Reshaping a minibinder against ribonuclease H

The target is a bacterial ribonuclease H, an enzyme that cuts the RNA strand of RNA–DNA hybrids. The site in question spans helices, strands and loops, and offers acidic, basic and aromatic side chains.

Target sequence: MESLPSKTEIVKIYSDGACSGNPGRGGYGVVLIDGGNRTELSQGYRLTTNNRMELLAAITALQSLEGKRRVKLYTDSRYISEAINLGWVKTWQAKNWRKSGRGKVLNPDLWQKLVGLLDKHQVEVIWVEGHAGHKENERADRLAVAAAKSPALAADEGYENSQASDQPALF

The binder is a helical miniprotein of 63 residues, which starts as: VTELDAVEDAAEFLLERYSEARKSAGRSGDEEFRARYLSPEGKRAVEEEFQALLARIAELRAQ

Predicted structure:
Amino acid sequence: MESLPSKTEIVKIYSDGACSGNPGRGGYGVVLIDGGNRTELSQGYRLTTNNRMELLAAITALQSLEGKRRVKLYTDSRYISEAINLGWVKTWQAKNWRKSGRGKVLNPDLWQKLVGLLDKHQVEVIWVEGHAGHKENERADRLAVAAAKSPALAADEGYENSQASDQPALF
Amino acid sequence: VTELDAVEDAAEFLLERYSEARKSAGRSGDEEFRARYLSPEGKRAVEEEFQALLARIAELRAQ
Repeated sequence: MESLPSKTEIVKIYSDGACSGNPGRGGYGVVLIDGGNRTELSQGYRLTTNNRMELLAAITALQSLEGKRRVKLYTDSRYISEAINLGWVKTWQAKNWRKSGRGKVLNPDLWQKLVGLLDKHQVEVIWVEGHAGHKENERADRLAVAAAKSPALAADEGYENSQASDQPALF
Repeated sequence: VTELDAVEDAAEFLLERYSEARKSAGRSGDEEFRARYLSPEGKRAVEEEFQALLARIAELRAQ
């Protein structure tokens, strides 16, 4: 009982990130379906990367949930789905966010947030092919693109602060 | 550095670069980057490399 989610209905989350340049102006979009309730979330960012927007979409959606939930997270990001489903995120966490060998894990600030949410909820990450007729993922994409063009852009401080360090930028 | 560590690092690096390239096509990198990550031939080669690395990881973990 105490190890089970507080509600038995599965929350469906459809997330997408967009970035017009990489790095560049970006945004994320989320469609969240919880029982009969549908919620849409989005936010634009003045300077970020596509993979950061994909991570922020998932983080924002999971953060919006109350209590422990059962979740199906649909994403067209292989970066997210492969890293989680192959167990690499757990390995990165165990090694203090360093890659095996000599490199550093990219986006460790966002991965740390996401891992905490993955540990809180019961999440199944499901990869979907982009632009393959998945209605809710297509809506999440449109939300992300529109948010990136919004006049109300936020700062991705984790990214912008990392540019002031010796860390190499992503393409 | 073990062989497993090196193969995992290569797979993680390729995943990060490939994922960024696919979502940002036409906005990143020079001609070599585009040929490797964005062309149909390059995409197939990168996908084959990724799957080979995953298969090797599975072999090494089974030892």

All structures here are computed, as is every judgment of whether a replacement helps or harms binding; nothing is measured.

Does methionine in place of Lys23, in the binder's first helix, weaken binding? No, predicted binding looks unaffected. The replacement removes a positive charge, but neither version docks reliably, so contacts cannot explain the result. The starting design remains the running best.

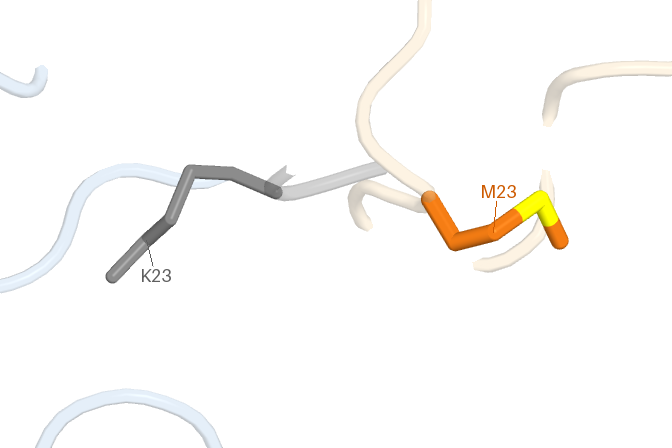
Methionine in place of Lys23, with the old binder laid onto the new pose and no target residue near enough to draw; close-ups show old side chains in gray, new ones in orange and target residues in blue. Only one of the repeated predictions is pictured each time, with dashes for its possible hydrogen bonds; the text goes by what most predictions agree on, which may be fewer bonds.

What does tyrosine in place of Glu47, in the binder's third helix, mean for target engagement? Weaker engagement is predicted. An acid gives way to a bulky aromatic ring, though with both placements uncertain the cause stays open. Glu47 is kept.

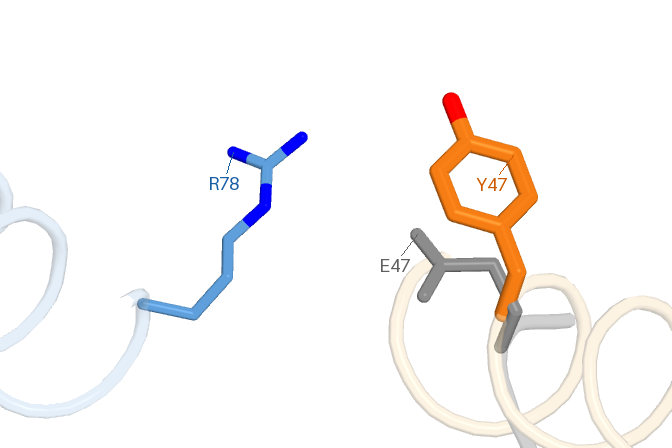
Tyrosine in place of Glu47, with target Arg78.

How would you describe the impact of serine in place of Phe33, in the binder's second helix? Negligible, by prediction. Losing the large ring leaves the binder's position as unresolved as before, and the replacement is set aside.

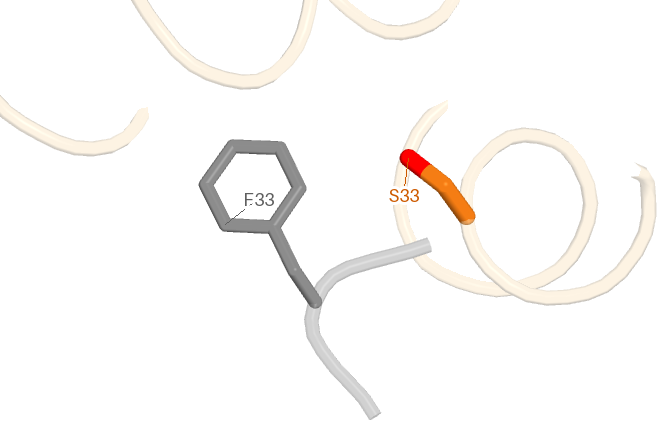
Serine in place of Phe33, with the old binder laid onto the new pose and no target residue nearby.

Does glutamine in place of Leu54, in the binder's third helix, improve recognition of the target? No, computed recognition worsens. A polar amide may serve less well here than a hydrophobic side chain, but neither model is firm enough to show why. Leu54 stays.

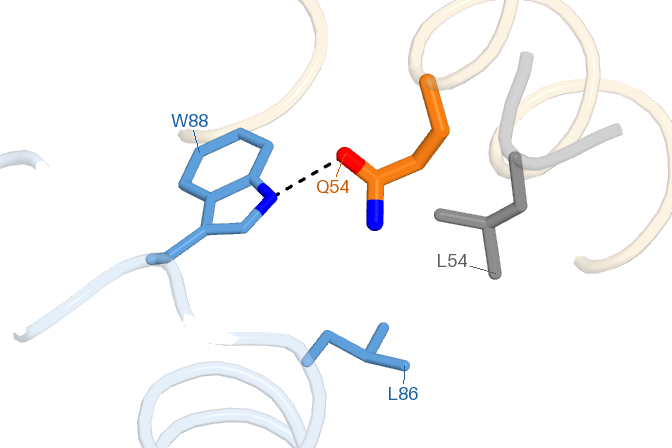
Glutamine in place of Leu54, with target Leu86 and Trp88.

Does aspartate in place of Ser28, in a binder loop, loosen or tighten the grip? Neither: the modelled grip is essentially unchanged. The serine version cannot be placed reliably, and the aspartate finds no lasting partner on the target. It is not carried forward.

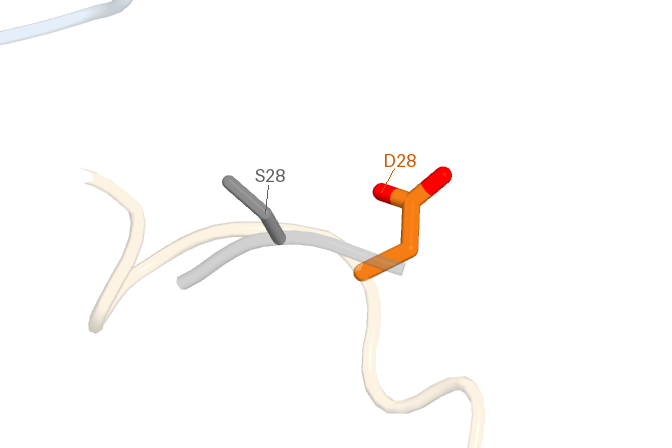
Aspartate in place of Ser28, with the old binder laid onto the new pose and no target residue in range.

What does histidine in place of Asp9, in the binder's first helix, do to affinity? It reduces predicted affinity. A small acid becomes a larger, mostly neutral ring, but there is no dependable complex in which to trace the effect. Asp9 is retained.

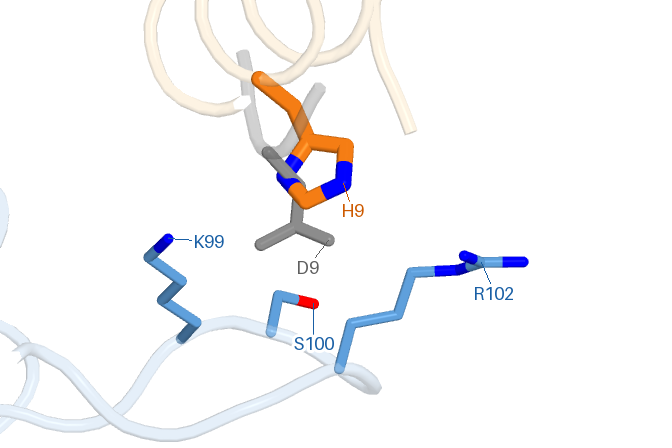
Histidine in place of Asp9, with target Lys99, Ser100 and Arg102.

Does isoleucine in place of Leu15, in the binder's first helix, weaken binding? No, it greatly strengthens predicted binding. The previously unsettled binder now takes a definite position, with Ile15 resting against the target's Arg78, Glu82 and Trp88. Isoleucine is the same size as leucine but branches nearer the backbone, so the gain probably comes from shape: a better fit against the tryptophan ring and the carbon stretches of the two charged side chains. This variant becomes the running best.

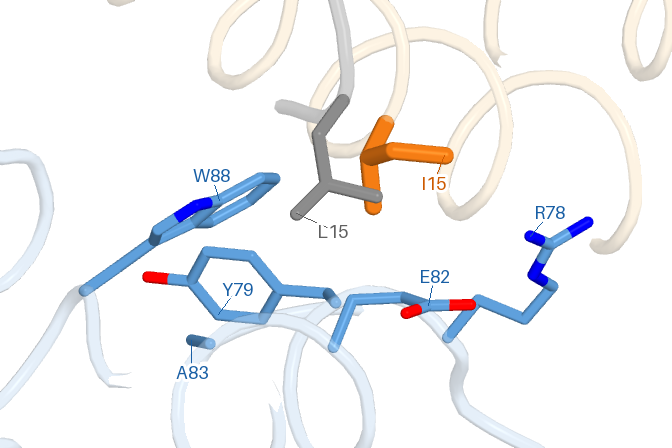
Isoleucine in place of Leu15, with target Arg78, Tyr79, Glu82, Ala83 and Trp88.

What follows for engagement from methionine in place of Leu54, in the binder's third helix? Probably no change, the prediction says. Both residues lie against the target's Leu86. Taken with the earlier glutamine, this suggests that hydrophobic character matters more here than exact shape. The running best keeps leucine.

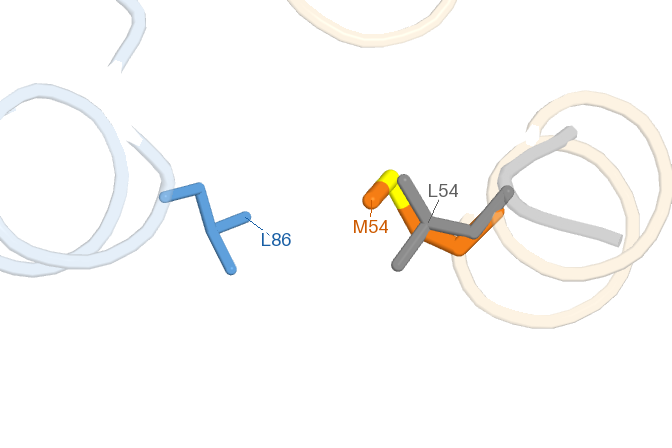
Methionine in place of Leu54, with target Leu86.

How would you rate the impact of leucine in place of Ala11, in the binder's first helix? Strongly negative, as computed. Alanine just grazes the target's Trp88, and with leucine the binder no longer docks convincingly. There may be too little room for the larger side chain, so Ala11 stays.

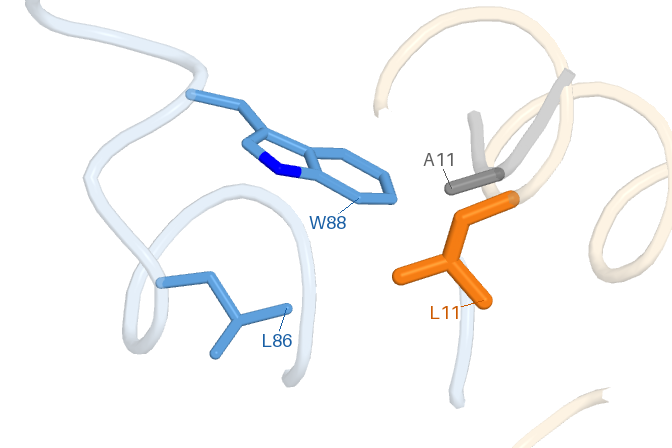
Leucine in place of Ala11, with target Leu86 and Trp88.

Does isoleucine in place of Val1, at the binder's amino terminus, confer better recognition? No, predicted recognition worsens sharply. Valine sits against the target's Arg102, whereas isoleucine only brushes Gly101. Binder Glu8 loses its hydrogen bond to target Ser100, and binder Asp9 loses its packing with Gly101 and its bond to the Arg102 backbone. Binder Ala11 gains contact with Trp88 and binder Arg61 bonds to the Leu86 backbone, but the loosened hold on the target loop apparently outweighs this. Valine is kept.

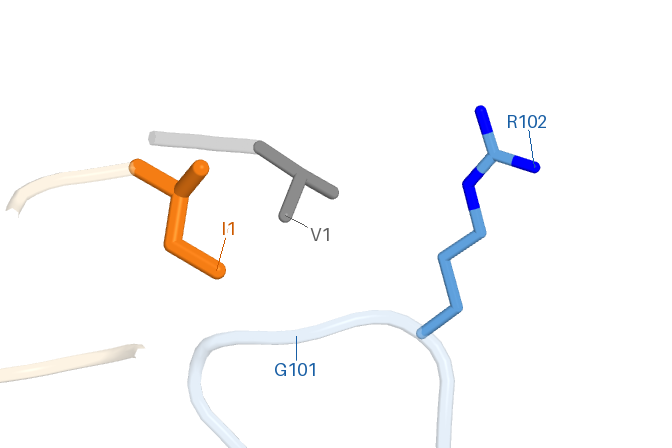
Isoleucine in place of Val1, with target Gly101 and Arg102.

Does methionine in place of the binder's Ile15 weaken or strengthen the grip? It weakens the modelled grip severely. The seat against the target's Arg78, Glu82 and Trp88 gives way to an uncertain placement. Since leucine and methionine both fall far short, hydrophobicity alone seems insufficient at this first-helix position. Isoleucine remains.

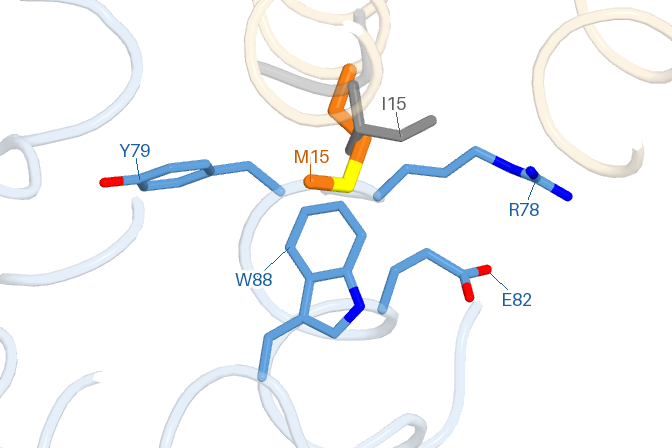
Methionine in place of Ile15, with target Arg78, Tyr79, Glu82 and Trp88.

What happens to affinity with glutamate in place of Gly26, late in the binder's first helix? Predicted affinity rises. Glycine makes no consistent contact, while glutamate hydrogen-bonds to the target's His131. Binder Arg22 also gains a salt bridge to target Asp76 and a hydrogen bond to its backbone. At the helix's other end, Glu8 loses its bond to target Ser100, and Asp9 its packing with Lys99 and its bond to the Gly101 backbone. The gains seem to prevail, perhaps helped by glutamate's greater tendency to form a helix. Glu26 joins Ile15 in the running best.

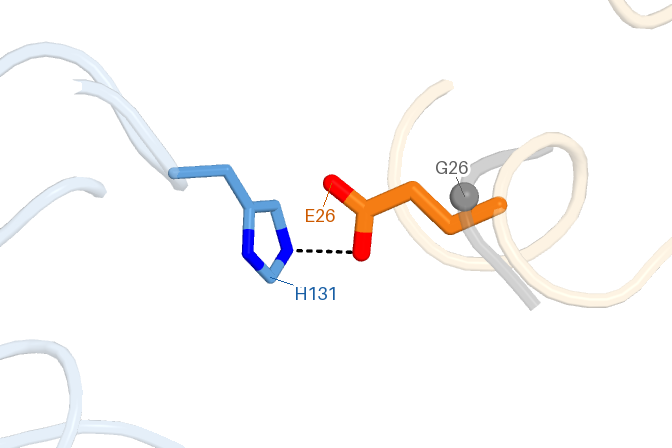
Glutamate in place of Gly26, with target His131.

Does isoleucine in place of Val46, in the binder's third helix, weaken binding? No, binding is expected to stay about the same. Neither residue keeps in touch with the target, so the extra carbon presumably has little to act on. Valine stays.

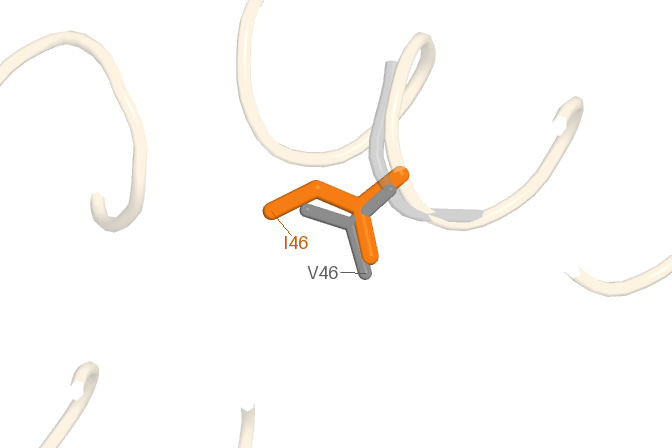
Isoleucine in place of Val46, with no target residue close enough to show.

What would you predict for engagement with aspartate in place of Glu20, in the binder's first helix? Computed engagement hardly changes. Glutamate nestles against the target's Asn50 and Asn51, hydrogen-bonding to both backbones and the Asn51 side chain. The shorter aspartate holds Asn51 but exchanges Asn50 for a bond to Asn22. Meanwhile binder Val1 shifts from Gly101 to Arg102, and binder Glu8 and Asp9 regain Ser100 and Lys99, respectively. The trades appear to balance, and Glu20 is retained.

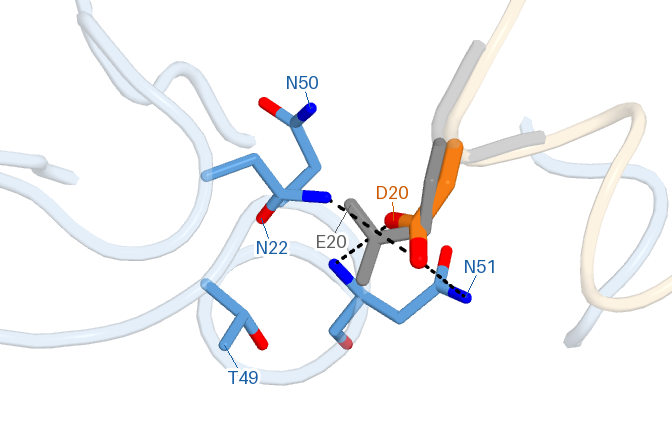
Aspartate in place of Glu20, with target Asn22, Thr49, Asn50 and Asn51.

How would you describe the effect of tyrosine in place of the binder's Glu26? Heavily negative, according to the prediction. The ring leans on the target's His131 and the residue bonds to the Gly130 backbone, but the hydrogen bond to His131 disappears, as does that from binder Asp9 to the Gly103 backbone. These losses may contribute, though they do not fully explain so large a drop. Glutamate is kept.

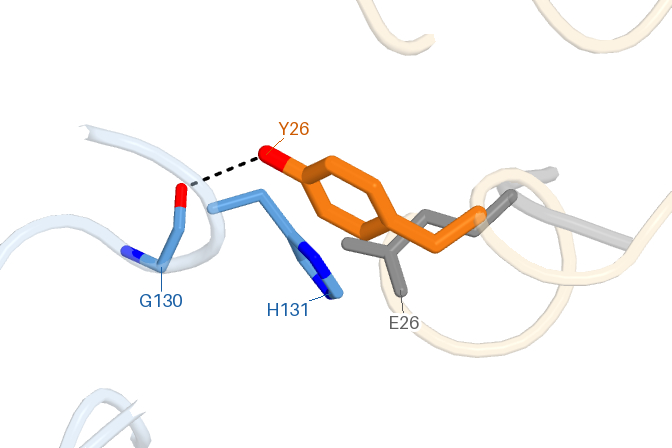
Tyrosine in place of Glu26, with target Gly130 and His131.

Does aspartate in place of Phe13, in the binder's first helix, improve recognition? Yes, modelled recognition improves. Phenylalanine has no persistent target contact, whereas aspartate forms a salt bridge with the target's Lys99. Along the same target loop, binder Val1 regains Arg102, Glu8 its bond to Ser100, and Asp9 its packing with Lys99. The complementary charge plausibly steadies this whole end of the interface. The replacement is carried forward.

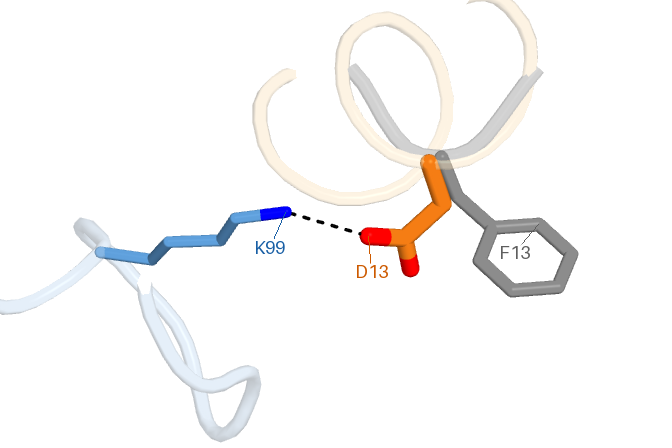
Aspartate in place of Phe13, with target Lys99.

The best design overall carries Asp13, Ile15 and Glu26. Its interface is modelled with confidence, and it is predicted to bind far better than the start: VTELDAVEDAAEDLIERYSEARKSAERSGDEEFRARYLSPEGKRAVEEEFQALLARIAELRAQ

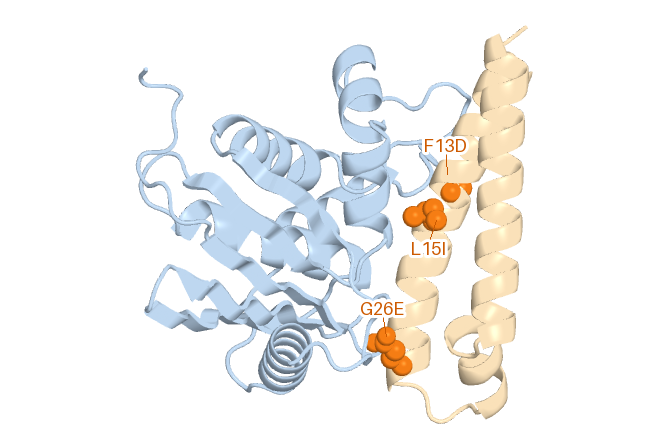
The whole final complex, with the target pale blue, the binder pale orange and the side chains that differ from the start as orange spheres.

The predictions favor a long first helix with isoleucine at position 15, seated against the target's Arg78, Glu82 and Trp88. The third helix supports it with hydrophobic Phe50 and Leu54 against target Leu86, and with a salt bridge from Glu47 to target Arg78, which may explain the cost of tyrosine there.

On either side, they favor polar partners. Binder Asp9 bonds to the target backbone from Ser100 to Gly103, while binder Glu12, Asp13 and Glu16 pair with Lys99. Either acid at binder position 20 suits the target's asparagines, arginine at 22 meets Asp76, and glutamate at 26 meets His131. Binder Lys23 reaches target Asp16, Glu54 and Asp76, although its worth is untested in a firmly docked design.

The predictions argue against leucine or methionine at binder position 15, extra bulk at 11, isoleucine at 1, histidine at 9, tyrosine at 26 or 47, and glutamine at 54.